# Tuning a minibinder against a HepT-like protein, swap by swap

A tyrosine on a loop marked one edge of this site, beside a stretch of helices mixing greasy side chains with arginines. The target was a bacterial HepT-like domain-containing protein, and the binder was a 68-residue helical minibinder. All structures and binding effects here were model predictions, so experiments might disagree.

Target sequence: MDNKLEAKIANEVSRIDKLLNDSGLLFEVCAAREPDFIEISAAALTLHSFYNGLENIILLIVKNIDGAVEQDSQWHKFLFEQAFKANAKRTALFRADLKEALESYLYFRHFVRHSYGSELDWDRLRPLVEKIREVWDATKADLNNFRQNN

Starting binder: MSEEEFEELVEEIKELIKEGDFEAIKKLFKENGLVFVVALLKALDEMPGMSADEENDFLEKYLKVFSQ

Backbone model:
């Protein structure tokens, strides 16, 4: 893998690590009690930034290894699907057993973009917030294996 | 809120982000509640040239302003 591409991927991983570490107190509050409106907004932003950071990593790999990515209306779903597929130039980025968990963050991003905030509540966010560190740890492990083998 | 009013909110948020006016952003949140969060996320997605680094920097500042 190109040193410039590797450096960009490493930088994105570091920023996701920082995002989740900086949100540690928020996660503690959410585990201890039902968050207020401000805390819910911070959680929603954290979930959104988490998936955007991950999507940027996928885009970096697909664009620089597979070739140009057309940014049509299905672009986000296309990138997500590519992360689980191998081709002649590379292995899959992530194991298939991560797909359902990661897809829930993609669906949250899609939901937020297509609705008013009046439907944004803690019951919708809670499972995503509760699992985000476990999901990121597993995703990062798969990404590290990909980086070592490609 | 009407679709037109929502779109105006999104555009207003974009301008405040460009200006770095987090106090005005906080005021809009207080005035609009959770509708503001959806508008904010849409504004971030629609802003041209905004990198993941810039979005993360915005989020870090947002969290600091709202934690005080």

Each candidate was made from the best design so far, called the parent, and compared with it. Swaps always refer to the binder.

## 1. L40M

With L40M, the binder was predicted to bind about as strongly as the parent. Leucine and methionine both rested against target L45, so a more flexible hydrophobic side chain in helix 3 apparently did the same job. The parent stayed.

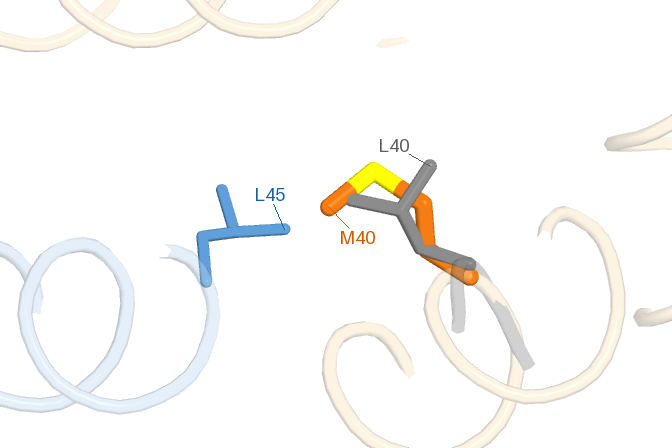
L40M beside target L45, with the old side chain gray, the new one orange and target residues blue. These views use one predicted model apiece and draw its polar contacts as dashes; some don't hold up in repeat predictions, and the text doesn't count them.

## 2. L34S, L44M

With L34S and L44M in place, modelled binding was about the same, and neither was kept. Loop position 34 traded hydrophobic contact with target F37 and I40 for a hydrogen bond to the target's L120 backbone, possibly an even exchange. Position 44 stayed peripheral, brushing target H48 instead of L45.

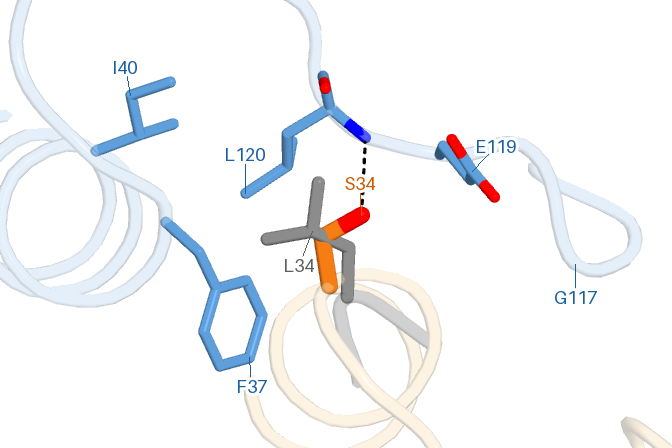
L34S with target F37, I40 and L120.

## 3. L34N, L44I, D45G, E55V

In a word, the prediction for L34N, L44I, D45G and E55V was worse. The candidate could not be placed reliably on the target and was dropped. In the parent, binder D45 formed salt bridges with target R109 and R113, and binder E55 hydrogen-bonded to target N52. Glycine and valine side chains can do neither, though the blame could not be divided among the swaps.

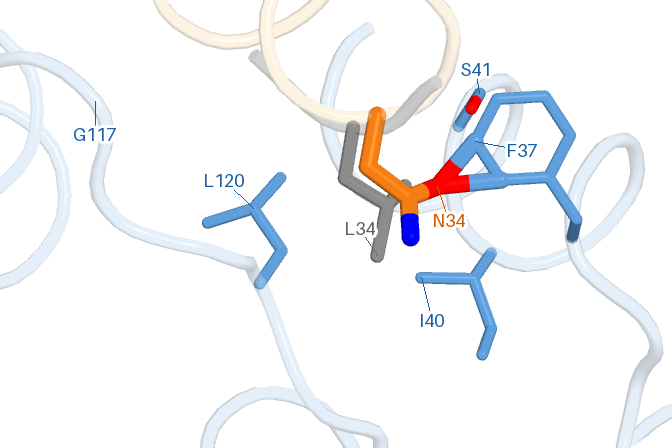
L34N with target F37, I40 and L120.

## 4. F29N, V35N, V38W, L41S

Introducing F29N, V35N, V38W and L41S gave looser predicted binding, with no dependable docked structure. Binder F29 had covered target F37, I38 and S41, while binder L41 had met target L45, H48 and V112. Turning both polar probably stripped away useful hydrophobic surface, and tryptophan may have crowded position 38. The parent stayed.

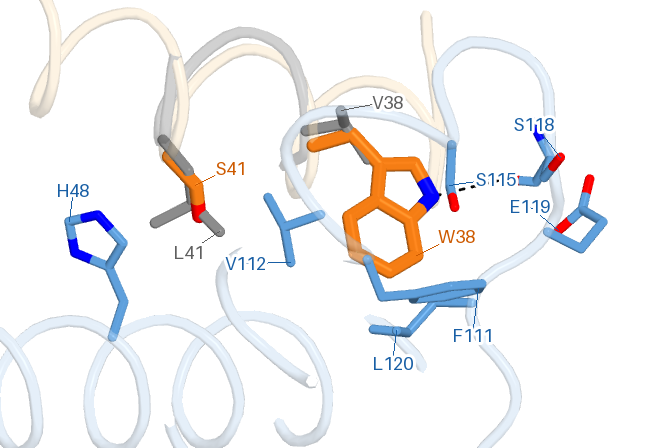
V38W and L41S with target H48, F111, V112 and L120.

## 5. F6L, V35I, D45G, F66Y

The candidate carrying F6L, V35I, D45G and F66Y was predicted to bind more weakly and was discarded. Its placement was again uncertain. It altered the rings that had touched target Y116 and I38 and, like candidate 3, removed the acid facing target R109 and R113. That made D45G a suspect, although it was never tested alone.

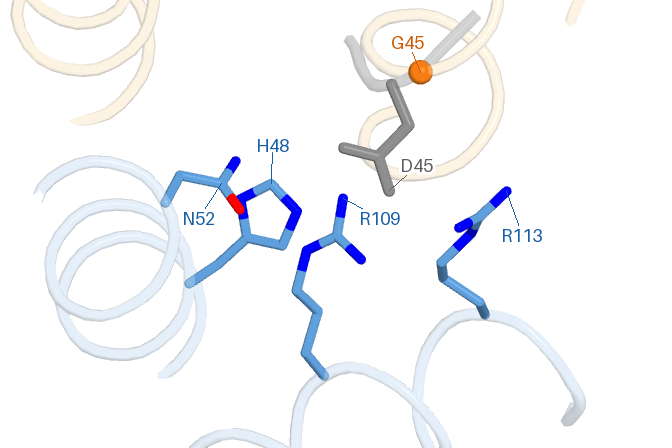
D45G, laid onto the earlier design's pose, with target R109 and R113.

## 6. F6Y, L34T

With F6Y and L34T in place, the binder was expected to bind better, and it became the parent. In helix 1, tyrosine extended the old contact with target Y116 to S115 and G117. Threonine kept contact with target F37 while hydrogen-bonding to the L120 backbone, plausibly combining what leucine and serine had each offered. Binder N56 also gained a bond to the target's S49 backbone. Neither swap could claim the gain alone.

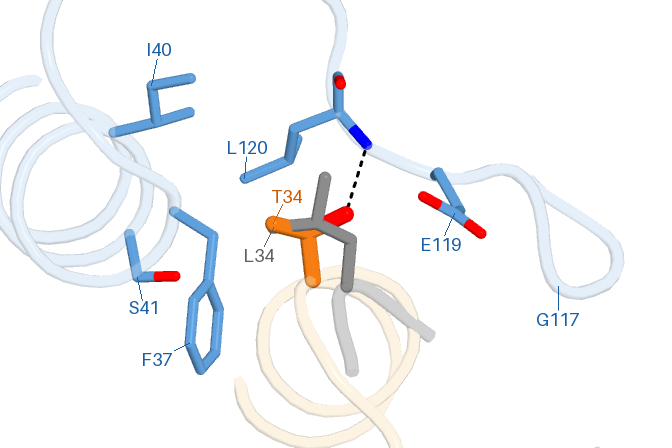
L34T with target F37, I40 and L120.

## 7. E3K

The computed verdict on E3K was worse, so it was not kept. Glutamate in helix 1 had leaned on target Y116, whereas lysine found no lasting partner. Binder N56 also lost its hydrogen bonds to target S49, a distant change that the local contacts did not explain.

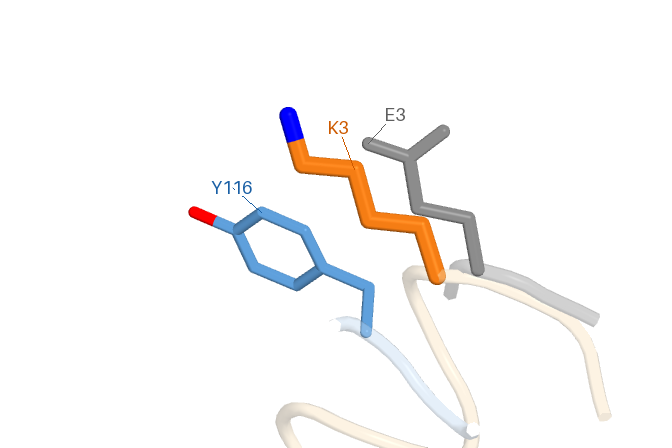
E3K beside target Y116.

## 8. V38Y, K42D, A52Q, D53R

Bringing in V38Y, K42D, A52Q and D53R loosened predicted binding, and the parent stayed. Several new contacts looked attractive: binder Y38 reached target S115 and Y116, binder Q52 hydrogen-bonded to target E55 and N56, and binder R53 paired with target E12. However, position 53 gave up its salt bridge to target R15, position 42 lost its bond to the target's R113 backbone, and binder T34 lost its bond to target L120. The losses may have outweighed the gains.

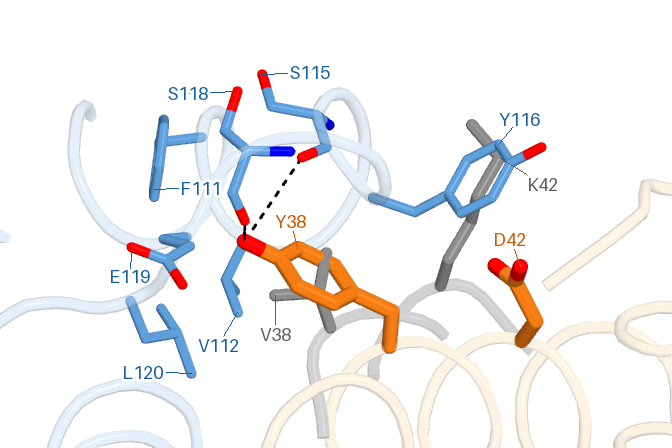
V38Y and K42D with target V112, S115, Y116 and S118.

## 9. L63K

L63K was predicted to bind more weakly than the parent and was dropped. The helix 4 leucine had sat against target A42 and L45, while lysine hydrogen-bonded to target S23 instead. Binder V37 and V38 also lost hydrophobic contacts. A polar bond seemed a poor substitute for covering this greasy patch.

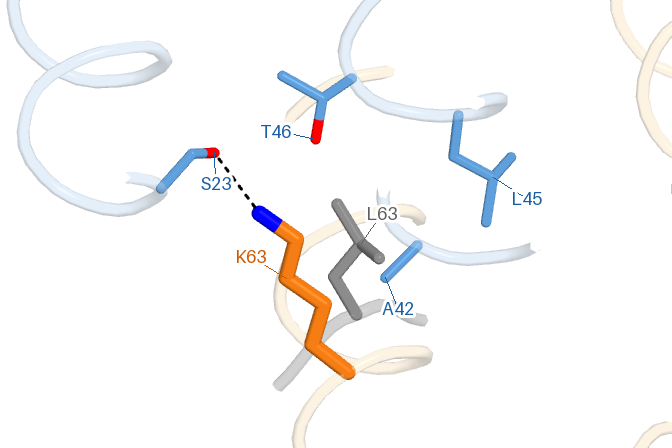
L63K with target S23, A42 and L45.

## 10. V35K, L63V

With V35K and L63V in place, modelled binding was worse, and both were discarded. At the start of helix 3, lysine kept contact with target E119 but lost G117. Valine at 63 only grazed target A42 and no longer reached L45. It was probably too short, though V35K could have contributed.

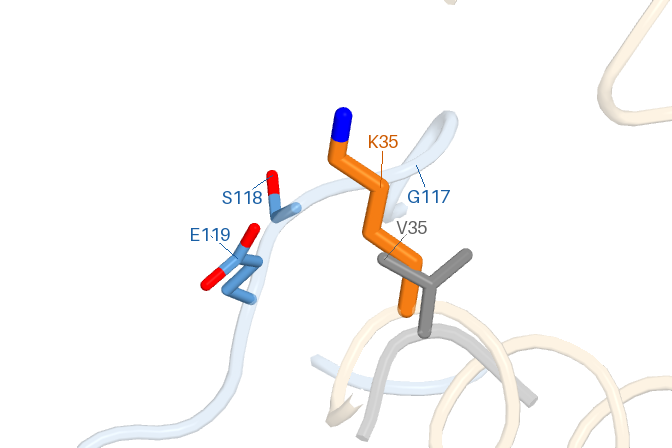
V35K with target G117, S118 and E119.

## 11. E3K, L63K

For E3K with L63K, the prediction came down to one word: worse. This time binder K3 did touch target Y116. Binder K63 bonded to target S23 and touched A42 but again missed L45, consistent with that position needing a leucine-like side chain. The parent stayed.

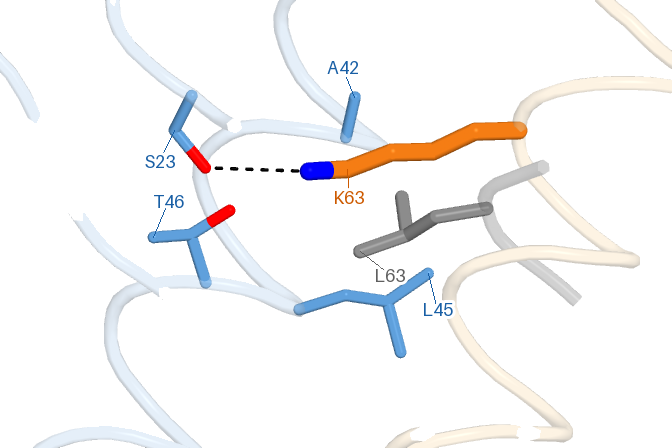
L63K with target S23, A42 and L45.

## 12. L59I

Introducing L59I gave tighter predicted binding and a new parent. Both isomers lay against target L45 from helix 4, so the contacts did not explain the gain. Isoleucine branches closer to the backbone and may simply have fitted better.

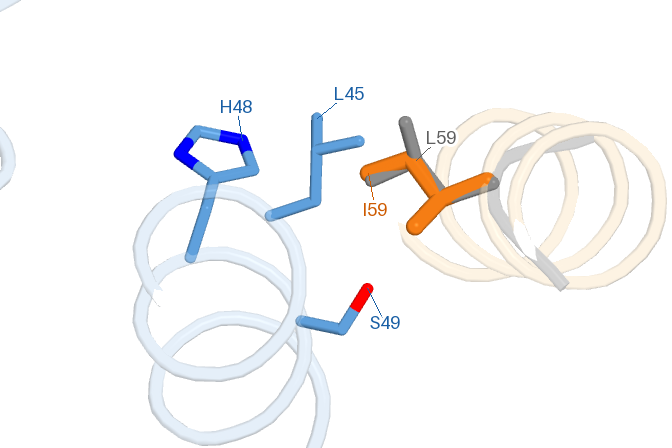
L59I with target L45, H48 and S49.

## 13. T34G, V38L, A52L, Y62F

The candidate with T34G, V38L, A52L and Y62F was predicted to bind more strongly, and all four were carried forward. Leucine at 38 reached beyond target L120 to F111 and V112. Leucine at 52 spread from target N52 to E55 and N56, and binder F62 kept the contact with target L45. Glycine at 34 gave up the backbone hydrogen bond, so that bond was evidently dispensable here. Extra buried surface was a plausible explanation, but no swap was isolated.

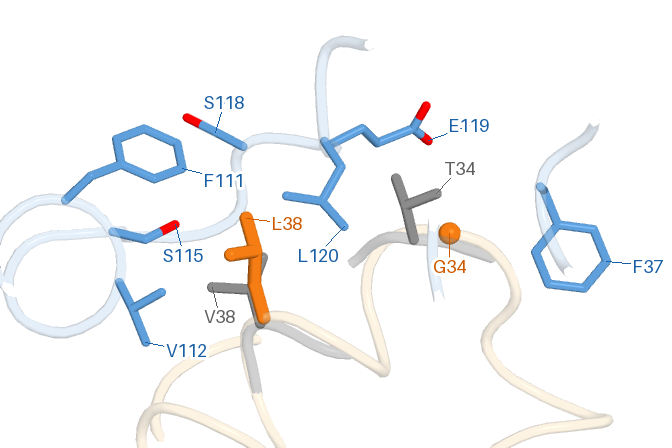
V38L and T34G with target F37, F111, V112 and L120.

## 14. E7D, L38D, L52Y, F66Y

With E7D, L38D, L52Y and F66Y in place, predicted binding was far worse, and the parent stayed. Aspartate at 38 abandoned target F111, V112 and L120 for H114, likely because a charge suited that hydrophobic cluster poorly. Binder F66 had covered target I38, S41, A42 and L45, but tyrosine merely skimmed I38. Binder D7 lost target Y116. Binder Y52 kept its neighbours and added a hydrogen bond to target E55, which did not rescue the set.

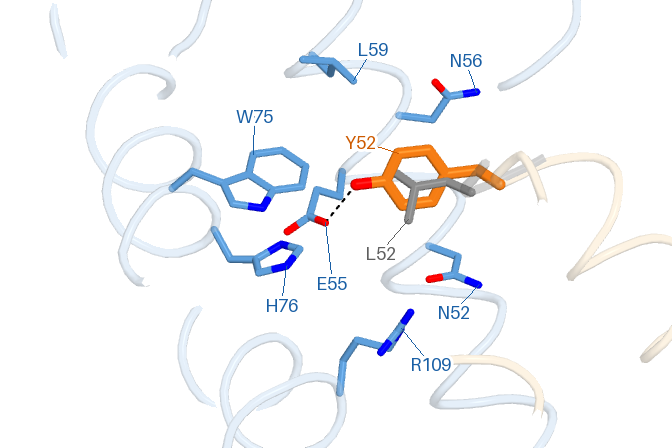
L52Y with target N52, E55 and N56.

## 15. E3K, F66I

The computed effect of E3K with F66I was roughly neutral, and neither was kept. Binder K3 stayed against target Y116, so the earlier E3K penalty may have depended on context. Near the end of helix 4, isoleucine retained only target A42 from the phenylalanine's broad footprint. The contacts did not show why that cost so little.

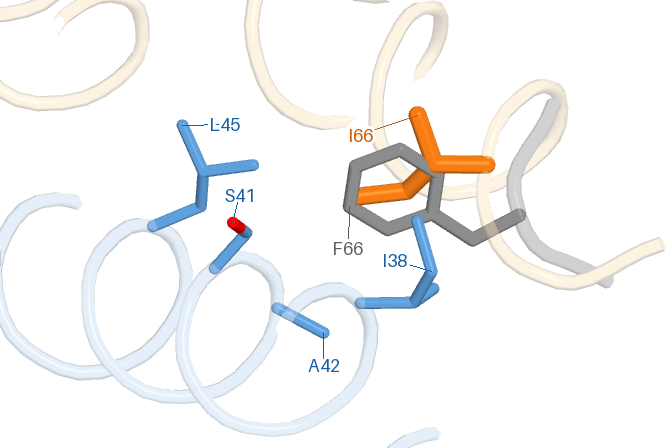
F66I with target I38, S41, A42 and L45.

## 16. V35T

Introducing V35T left predicted binding steady and the parent unchanged. Valine had rested on target E119, while the similarly shaped threonine lightly brushed G117, S118 and E119. This edge position seemed to tolerate a hydroxyl.

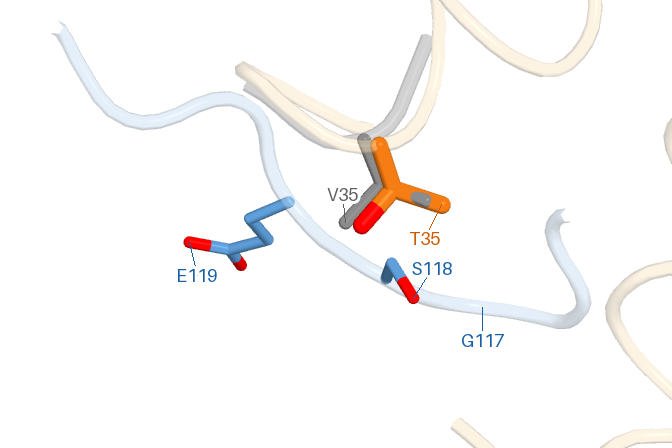
V35T with target G117, S118 and E119.

## 17. E3K, V35T

With E3K and V35T together, the binder was predicted to bind about as strongly as the parent. Binder K3 and T35 kept the old contacts with target Y116 and E119, respectively, suggesting some latitude at both positions. Neither was adopted.

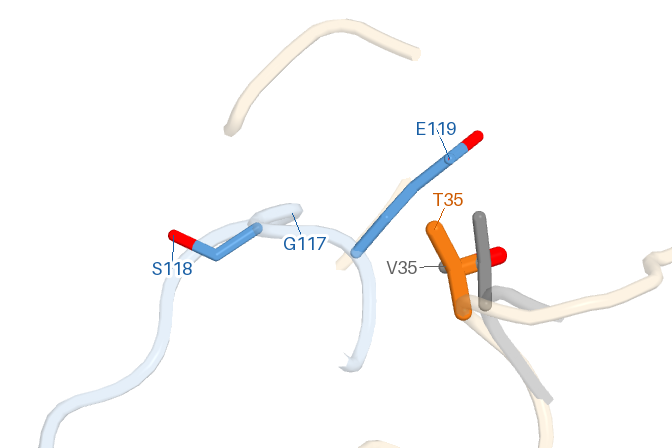
V35T, from the E3K pairing, with target G117, S118 and E119.

## What this target wants

Candidate 13 was the best design, predicted to bind far better than the start and with a confidently modelled interface. Its net changes were F6Y, L34G, V38L, A52L, L59I and Y62F.

Final binder: MSEEEYEELVEEIKELIKEGDFEAIKKLFKENGGVFVLALLKALDEMPGMSLDEENDFIEKFLKVFSQ

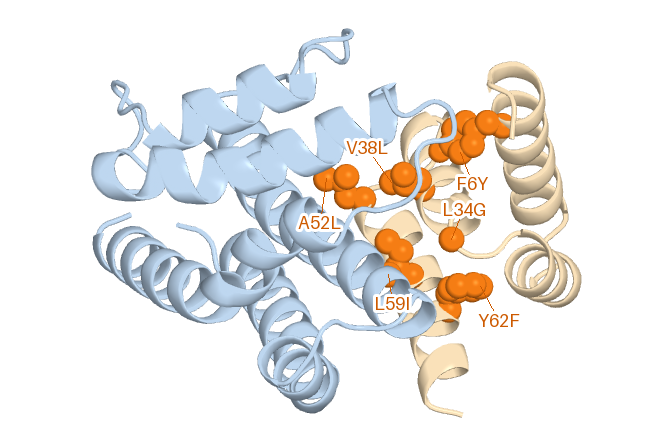
The final complex, with the target pale blue, the binder pale orange and side chains changed from the start as orange spheres.

The predictions favored a hydrophobic centre around target L45, supplied by binder V37, L41, I59, F62, L63 and F66. Isoleucine at 59 and leucine at 63 had the clearest support, from single swaps. The best design also set L38 against target F111, V112 and L120, F29 against target F37 and I38, Y6 along the target's Y116 loop, and L52 over target N52.

Around that centre, the favored arrangement matched acids to the target's basic residues: binder D45 to target R109 and R113, and binder D53, D57 and E60 to target R15. Binder E55 and N56 added hydrogen bonds to target H48, S49 and N52. Positions 34, 35 and 40 accepted some variation.

The predictions argued most directly against lysine at 63. With less certainty, since these swaps came in groups, they disfavored shortening 63, charging 38, making 29 or 41 polar, removing the acid at 45, and putting tyrosine at 66. New hydrogen bonds generally did not make up for uncovering the target's hydrophobic centre.